The starting design was a nanobody of 121 residues, and it had no settled way of sitting on its target, a Streptomyces protein of peptidase inhibitor family I36. All the structures and binding effects described here were computed by a model that predicts complexes and assesses their interfaces, and none was measured.

Target sequence: MKRTLSALLAATAAAAGLMIMPGSAEAAGGCKTMSAPGGGSAYVCKHYYSQGGGLYYGDFSVGSASSRVYAQAYYDGSVVTVTDRGGSTSGGFSDLAKFHVRVCNSGCSAWF

Starting nanobody: QVQLVESGGGLVQPGGSLRLSCAASGFTFSDYIMYWVRQPPGKGLEWVSGINPNGGVTIYADSVEGRFTIIRDNDKKMVYLQMTSLKTEDTAVYYCAKGSKGTFSRDYKYEGQGTQVTVSS

Here is the predicted structure of the unmutated complex.
């Protein structure tokens, strides 16, 4: 079952209305430039929040990719390619125990 | 045979909201990545959003991130696009498209006639 639109709106409301939540921590994750084996790089961001029960929701982005670099996402045992070479994307995830991103050219980086 | 039927388009003002629907048949819907793509007036197709088979991973073009949400209902074989904060640049015919089982890619097939979204003052 997907997280409701309320979870996304709550995150949007926090951004739009400056919500001060008692005991809240900053989202886990961050951004970094990731280098692909074989050359090139991309700028990858990931932020995630616990939804309880060992599951997480969040968002990611891939940008500034070198022309030969593409990105993959890992989600709970599955791997999916999320960009074309030199492409960019962003998106959300929910109801996952693990979500990771890596960048690839002739081979792939470690998972972020 | 694959059939994809889009609906829910219309005329809206800038800043408005709209929800597109796509009814899918003719394939095992829950096995496939699904996309929304669009064709602005006088331009080629532009990829908009994608969703993996179980709905746990969604991806968006930079131009719509934060404003559009892709959703699927595998029981009803439906995919949706919830659009908010619409801009005149979002004016296009919107199509849903069947992807592959494993990889988000530009290798997708659209079958329907699409649904027109017009954002105008």
């Amino acid at each position: 079952m997907k997280r409701t639109l309320s979870a996304l709106l709550a995150a949007t409301a926090a951004a739009a209305g400056l919500m001060i939540m008692p005991g809240s921590a900053e989202a886990a994750g961050g951004c970094k430039t990731m280098s692909a084996p074989g050359g090139g790089s991309a700028y990858v961001c990931k932020h995630y929040y616990s939804q309880g029960g060992g599951l997480y929701y969040g968002d990611f982005s891939v940008g500034s990719a070198s022309s030969r670099v593409y990105a993959q996402a890992y989600y709970d045992g599955s791997v999916v390619t999320v960009t074309d070479r030199g492409g960019s994307t962003s998106g959300g995830f929910s109801d996952l125990a693990k979500f990771h991103v890596r960048v690839c050219n002739s081979g792939c980086s470690a998972w972020f | 045979q694959v059939q994809l039927v889009e609906s829910g388009g219309g005329l809206v003002q800038p800043g408005g909201s709209l929800r597109l629907s796509c009814a899918a048949s003719g394939f095992t819907f829950s096995d496939y990545i699904m996309y929304w793509v669009r064709q602005p007036p006088g331009k080629g197709l532009e990829w908009v959003s994608g969703i993996n088979p179980n709905g746990g991973v969604t991806i968006y073009a930079d131009s719509v991130e934060g404003r559009f949400t892709i959703i699927r209902d595998n029981d009803k074989k439906m995919v949706y696009l919830q659009m908010t904060s619409l801009k005149t640049e979002d004016t296009a015919v919107y199509y849903c498209a069947k992807g592959s089982k494993g990889t988000f890619s530009r290798d997708y097939k659209y079958e329907g006639q699409g649904t027109q979204v017009t954002v105008s003052s």

Residues are numbered sequentially along each chain, without an antibody numbering scheme. Each design was made by editing the incumbent, meaning the highest-ranked nanobody up to that point.

The first design carried F104G, and predicted binding was weaker. The edit removed an aromatic side chain from the middle of CDR3, the nanobody's third binding loop, and left a much more flexible backbone. The model could not place the binder reliably with either residue, so the drop could not be traced to a lost contact.

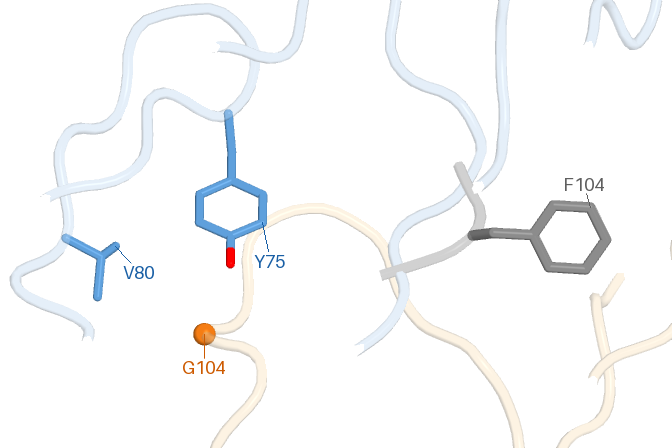
F104G near target Tyr75 and Val80, with the old binder laid onto the new pose, the old side chain in gray, the new residue in orange and the target's residues in blue. Only one of the repeated predictions is pictured each time, with dashes for its possible hydrogen bonds; a bond that most other predictions lack is treated as absent in the text.

F104V, again made on the starting design, ranked lower. Valine kept the position hydrophobic, but it is shorter than phenylalanine and branches close to the backbone. Hydrophobic character alone may have been a poor substitute for the ring, although the pose remained too uncertain to show it.

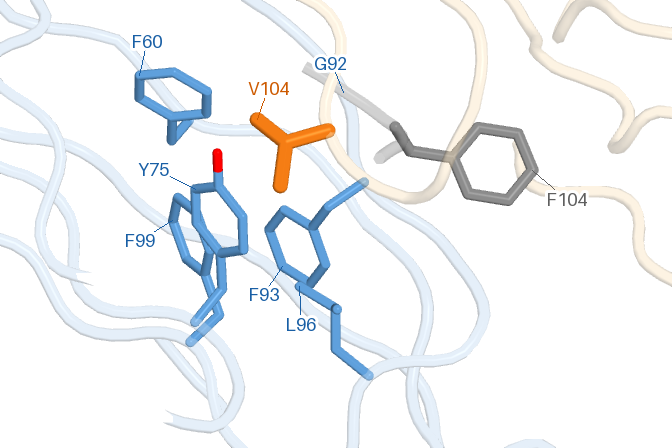
F104V with target Phe60, Tyr75, Phe93, Leu96 and Phe99, the old binder superimposed on the new pose.

With I59S, computed binding went down. Binder position 59 lies on the strand that follows the second binding loop, CDR2, and the edit traded its branched hydrocarbon for a small hydroxyl-bearing side chain. That removed nonpolar surface, but neither version had a dependable placement that could reveal what the surface met.

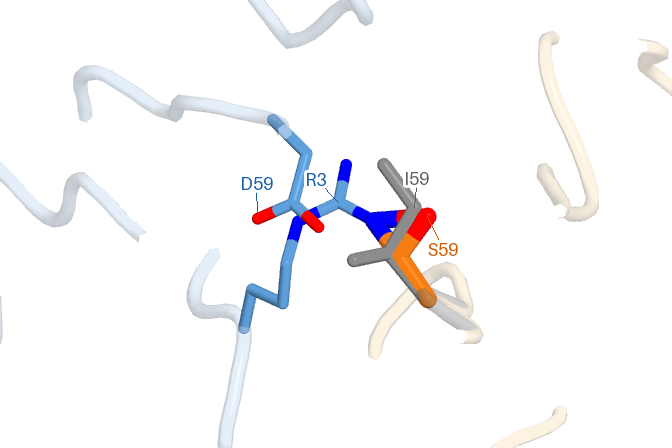
I59S with target Arg3 and Asp59, the old binder overlaid on the new pose.

The CDR3 edit R106T weakened predicted binding. A long, positively charged side chain became a short, neutral one, giving up both reach and the ability to form a salt bridge. There were no trustworthy contacts to say whether either loss mattered, and the starting design stayed the incumbent.

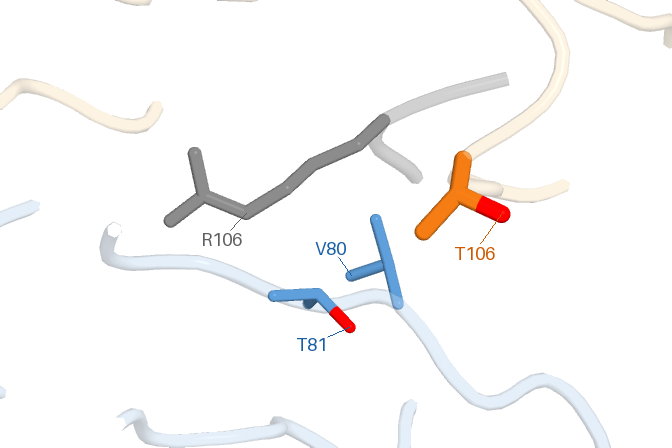
R106T beside target Val80 and Thr81, with the old binder laid onto the new pose.

The next design tried F104S, and predicted affinity fell. Serine is small and polar, and it too left the complex unresolved. Glycine, valine and serine had now all ranked below phenylalanine, which suggested that a large side chain was useful at this point in CDR3.

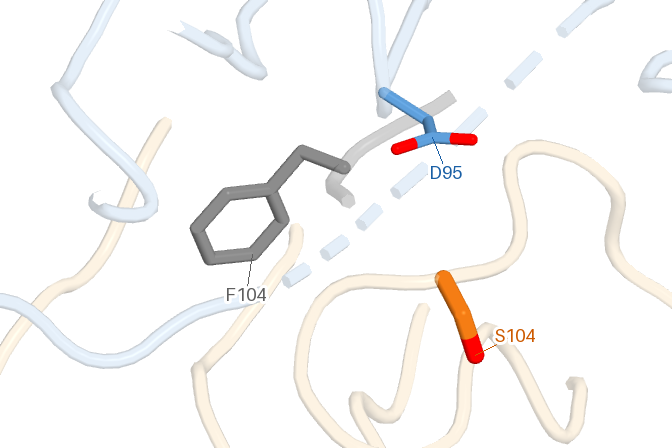
F104S and target Asp95, with the old binder superimposed on the new pose.

G56L and G102K were made together, and the design ranked about the same as the incumbent. Each replaced a loop glycine, adding a hydrophobic side chain to CDR2 and a positive charge to CDR3. The binder still had no clear position on the target. The edits could have been individually neutral or could have cancelled out, and neither was kept.

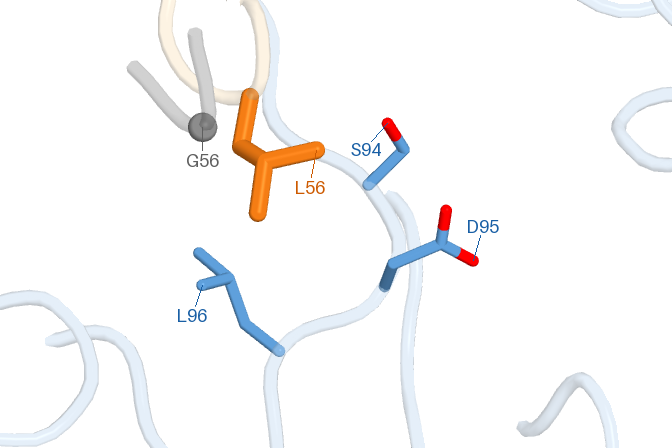
G56L with target Ser94, Asp95 and Leu96.

Pairing I51L with T103Q sent computed binding down. Binder position 51, at the start of CDR2, usually points into the nanobody's own core, where a change in branching can shift the loop. Glutamine at 103 lengthened a polar side chain in CDR3. With the pose still in doubt, the loss could not be assigned to either edit.

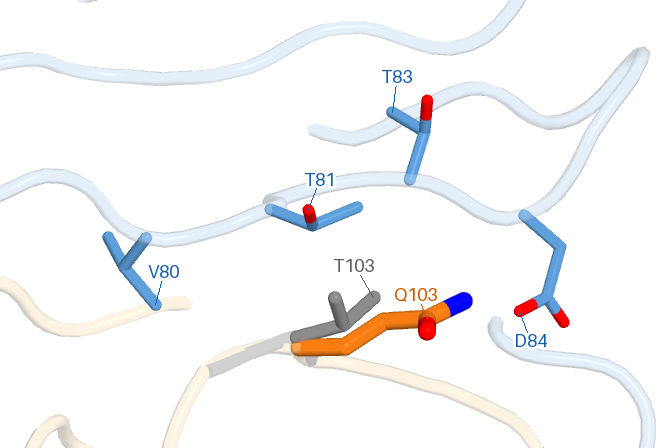
T103Q near target Val80, Thr81, Thr83 and Asp84, the old binder overlaid on the new pose.

The I59K design ranked lower than the starting nanobody, which remained the incumbent. Lysine has a long hydrocarbon stem but ends in a charge. Taken with the serine result, this hinted that binder position 59 favored a nonpolar residue, though no reliable contacts were available to support the idea.

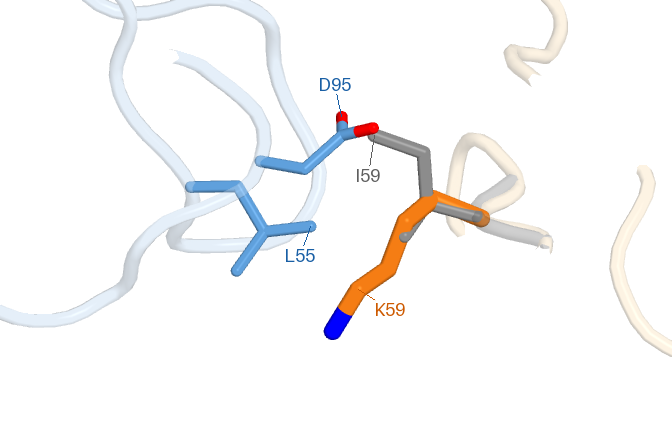
I59K with target Leu55 and Asp95, the old binder laid onto the new pose.

With N52F, predicted binding was far stronger. The edit replaced a small polar amide in CDR2 with an aromatic ring, and the nanobody now took up a well-defined pose, with its Phe52 resting against target Val80 and Val82. Valine side chains offer an asparagine no hydrogen-bond partner, whereas a hydrophobic residue can shield them from water. Covering that patch plausibly gave the binder somewhere to settle. This design became the incumbent.

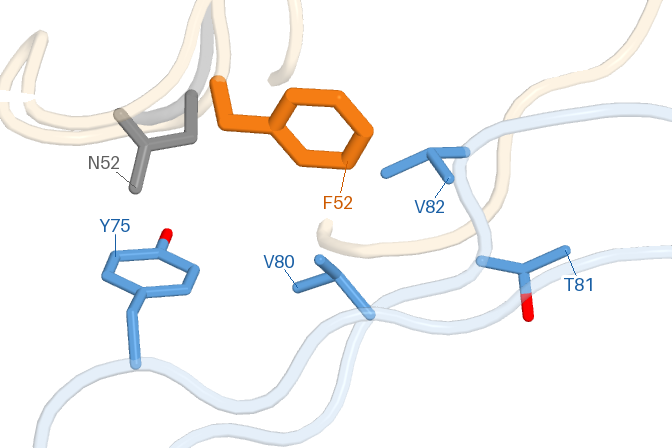
N52F among target Tyr75, Val80, Thr81 and Val82.

I59M, made on the Phe52 design, ranked far lower. In the incumbent, binder Ile59 lay against target Val82 and Thr89, adjoining the patch covered by the new ring. With methionine, the model lost confidence in the whole arrangement. Both residues are hydrophobic, so the likelier issue was shape: in this particular setting, the stiffer, branched isoleucine may have supplied a fit that a flexible chain did not. The edit was dropped.

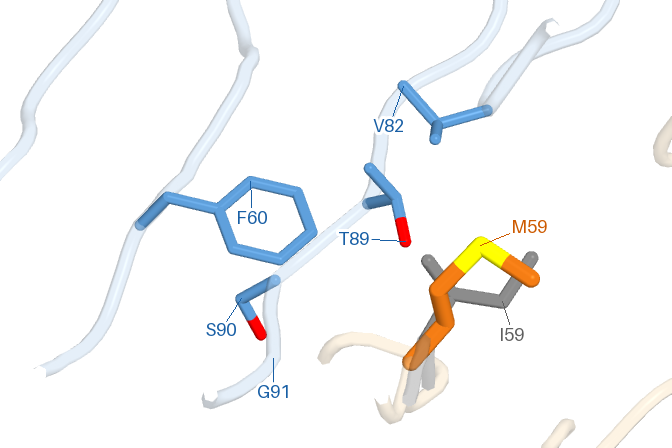
I59M with target Phe60, Val82, Thr89, Ser90 and Gly91.

The next design combined F52V with S105M, and predicted affinity rose. Where binder Phe52 had met target Val80 and Val82, the smaller Val52 met Tyr75 and Val80, so the contact stayed hydrophobic but moved across the patch. In CDR3, neither Ser105 nor Met105 touched the target consistently. Elsewhere, binder Ile59 lost its contact with target Thr89, and binder Phe104 came away from target Thr83 and Asp84.

Those losses make the gain hard to explain from contacts alone. The smaller residue may have let CDR2 seat more comfortably, but neither edit was tested separately, so neither could take the credit. Both were carried forward in the new incumbent.

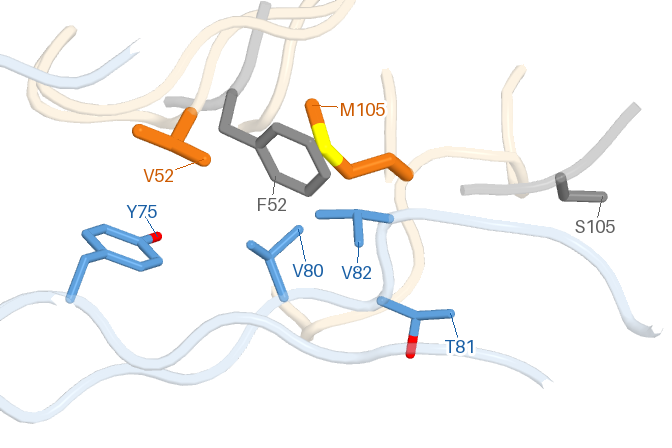
F52V and S105M, shown with target Tyr75, Val80, Thr81 and Val82.

When G55R and T103I were introduced together, computed binding went down sharply. Binder position 55 only grazed target Ser94, whether it held glycine or arginine. Binder Thr103 had brushed target Val79, Val80 and Thr81, and Ile103 kept just the light touch on Thr81. Such marginal changes did not account for so large a fall. Glycine can adopt backbone angles that other residues find costly, so arginine may have strained the CDR2 turn, but its effect could not be separated from the isoleucine's. The incumbent stayed.

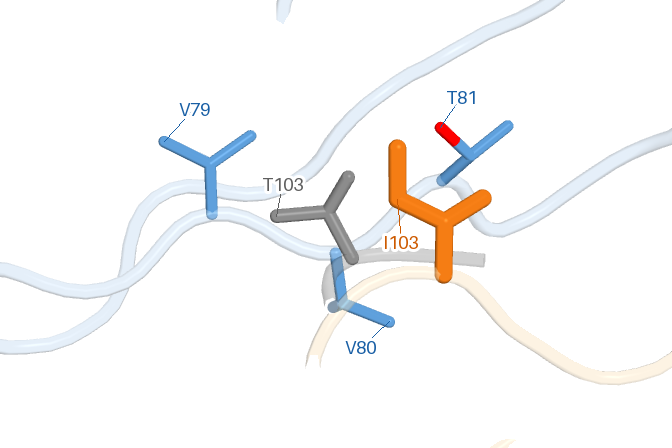
T103I beside target Val79, Val80 and Thr81.

G56P with T103F left predicted binding essentially unchanged. Binder Gly56 had formed a main-chain hydrogen bond with the backbone of target Ser94. Proline preserved that bond and added nonpolar contact with target Tyr75 and Leu96. Binder position 103 stayed at the fringe, exchanging faint contact with target Val79, Val80 and Thr81 for faint contact with Gln72 and Thr81. The extra packing brought no net benefit in this pairing, and neither edit was retained.

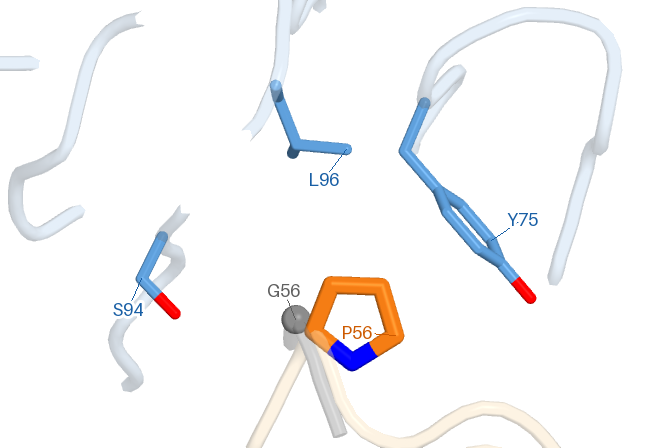
G56P with target Tyr75, Ser94 and Leu96.

V52T lowered predicted affinity. Threonine has nearly the same shape as valine, with a hydroxyl in place of one methyl group, and it sat against the same target residues, Tyr75 and Val80. That made the design a fairly clean test of polarity. A hydroxyl pays a price for leaving water unless it finds a new partner, which probably explains why Val52 ranked higher and stayed. The same reasoning fits the poor showing of the original asparagine.

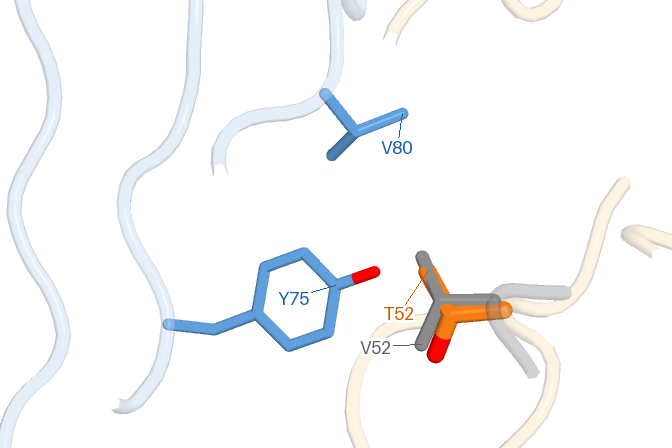
V52T next to target Tyr75 and Val80.

The V57I design ranked below the incumbent. Binder Val57 nestled among the aromatic rings of target Phe60, Tyr75 and Phe99, and isoleucine reached those same residues and no new ones. The chemistry was unchanged, so the extra carbon may have crowded a space that valine already filled well. Valine was kept.

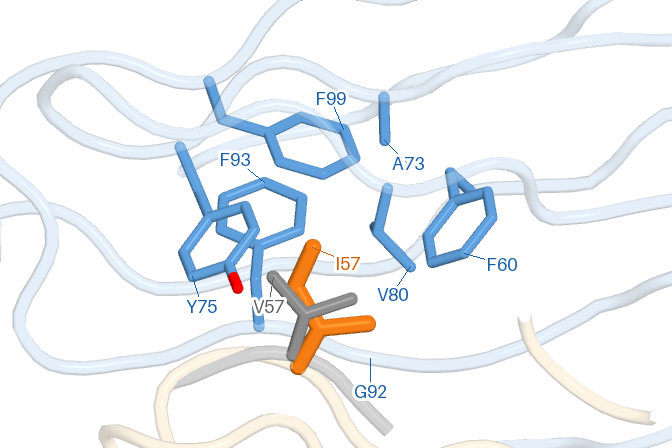
V57I among target Phe60, Ala73, Tyr75, Val80, Phe93 and Phe99.

After R106Y, computed binding held about level. Binder Arg106 had lain along target Thr83 and Asp84 and formed a salt bridge with the aspartate. Tyrosine gave up the Thr83 contact and the charge pairing, but it stayed against Asp84 and made a hydrogen bond to it. A neutral donor with enough reach could apparently stand in for the positive charge. With no clear gain, the incumbent kept its arginine.

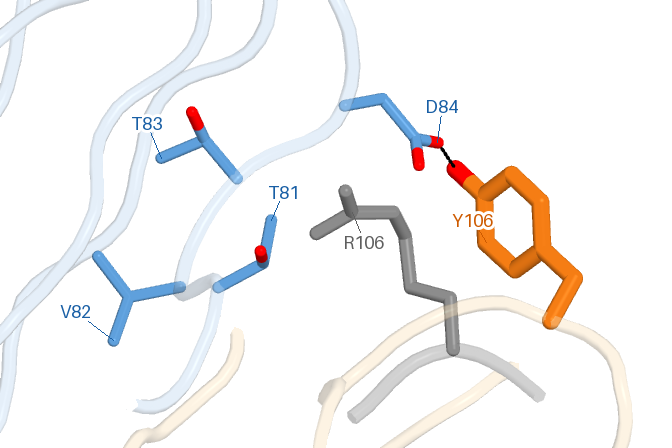
R106Y with target Thr81, Val82, Thr83 and Asp84.

I59M was then tried on the incumbent carrying Val52 and Met105, and predicted binding was stronger. Here binder Ile59 had contacted target Phe60 and Val82, while Met59 contacted only Val82, so the contacts offered no direct reason for the improvement. The design became the incumbent.

The same edit had ranked far lower alongside Phe52 and Ser105. Since then, the isoleucine had moved away from target Thr89 and into contact with target Phe60, and a flexible side chain may have suited that altered seating better. The earlier verdict on methionine had held only for the sequence in which it was tested.

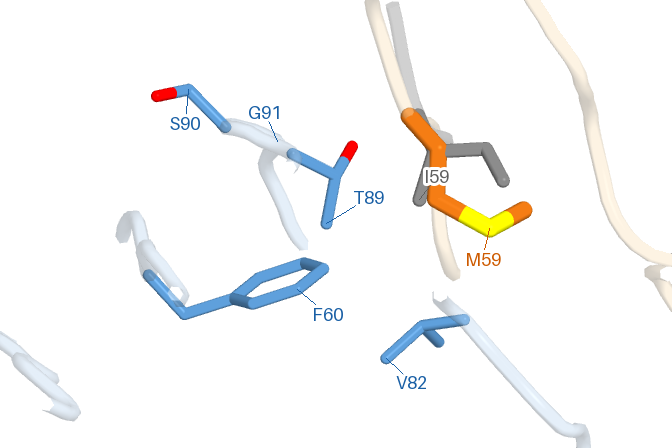
I59M near target Phe60, Val82, Thr89, Ser90 and Gly91.

With M59K, predicted affinity fell steeply. Binder Met59 had leaned on target Val82, and the lysine version could no longer be placed with any certainty. The two side chains are both long and unbranched, so the likely cause was bringing a charge up to a hydrophobic surface. Lysine had also ranked lower at this position in the starting nanobody. Methionine stayed.

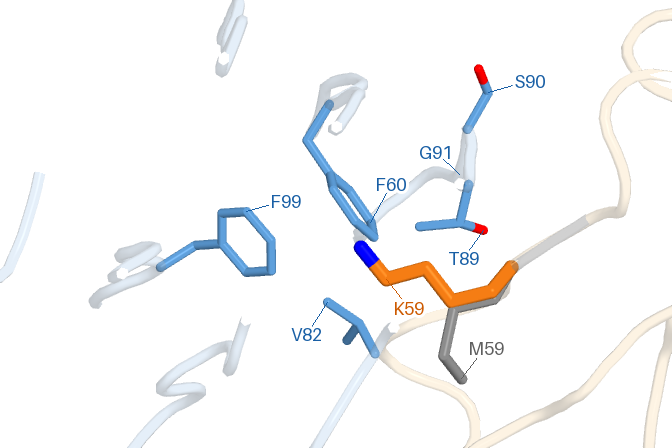
M59K with target Phe60, Val82, Thr89 and Phe99, the variant laid onto the earlier design's pose.

The best design overall therefore differed from the start by N52V, I59M and S105M, having reached valine at 52 by way of phenylalanine. It ranked far higher than the starting nanobody, and its interface was predicted with confidence.

Final nanobody: QVQLVESGGGLVQPGGSLRLSCAASGFTFSDYIMYWVRQPPGKGLEWVSGIVPNGGVTMYADSVEGRFTIIRDNDKKMVYLQMTSLKTEDTAVYYCAKGSKGTFMRDYKYEGQGTQVTVSS

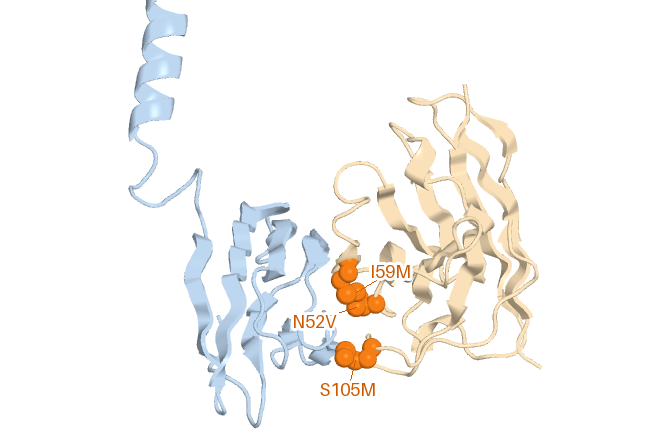
The whole final complex, with the target in pale blue, the binder in pale orange and the side chains that differ from the start as orange spheres.

Taken together, the predictions favored a binder that covered the target's hydrophobic patch with CDR2 and the strand after it. Binder Val52 met target Tyr75 and Val80, binder Val57 sat among target Phe60, Tyr75 and Phe99, and binder Met59 covered target Val82. The binder's Asn54 also rested on target Tyr75. Nonpolar side chains of suitable size did best here: compact valines at 52 and 57, and isoleucine or methionine at 59, depending on the rest of the sequence.

Beside that patch, the modelled binder ran along a target strand. Backbone hydrogen bonds joined binder Gly56, Thr58 and Tyr60 to target Ser94, Gly92 and Ser90 respectively, a pairing that depends mainly on main-chain geometry. Further hydrogen bonds linked binder Tyr60 to target Thr89 and binder Asp62 to target Ser88, while binder Glu65 lay against target Ser90.

CDR3 covered the target's stretch from Thr81 to Asp84. Binder Phe104 lay across target Thr81, Val82 and Thr83, and binder Met105, which had no steady contact when introduced, now reached target Thr83 and Asp84. At binder position 106, arginine and tyrosine served about equally as long, polar partners for target Asp84.

The predictions went against smaller residues at binder positions 104 and 106, though those were tested only before a pose emerged, and against the pairing of G55R with T103I. The clearest things to avoid were on the hydrophobic patch: a polar group at binder position 52, extra bulk at 57 and a positive charge at 59.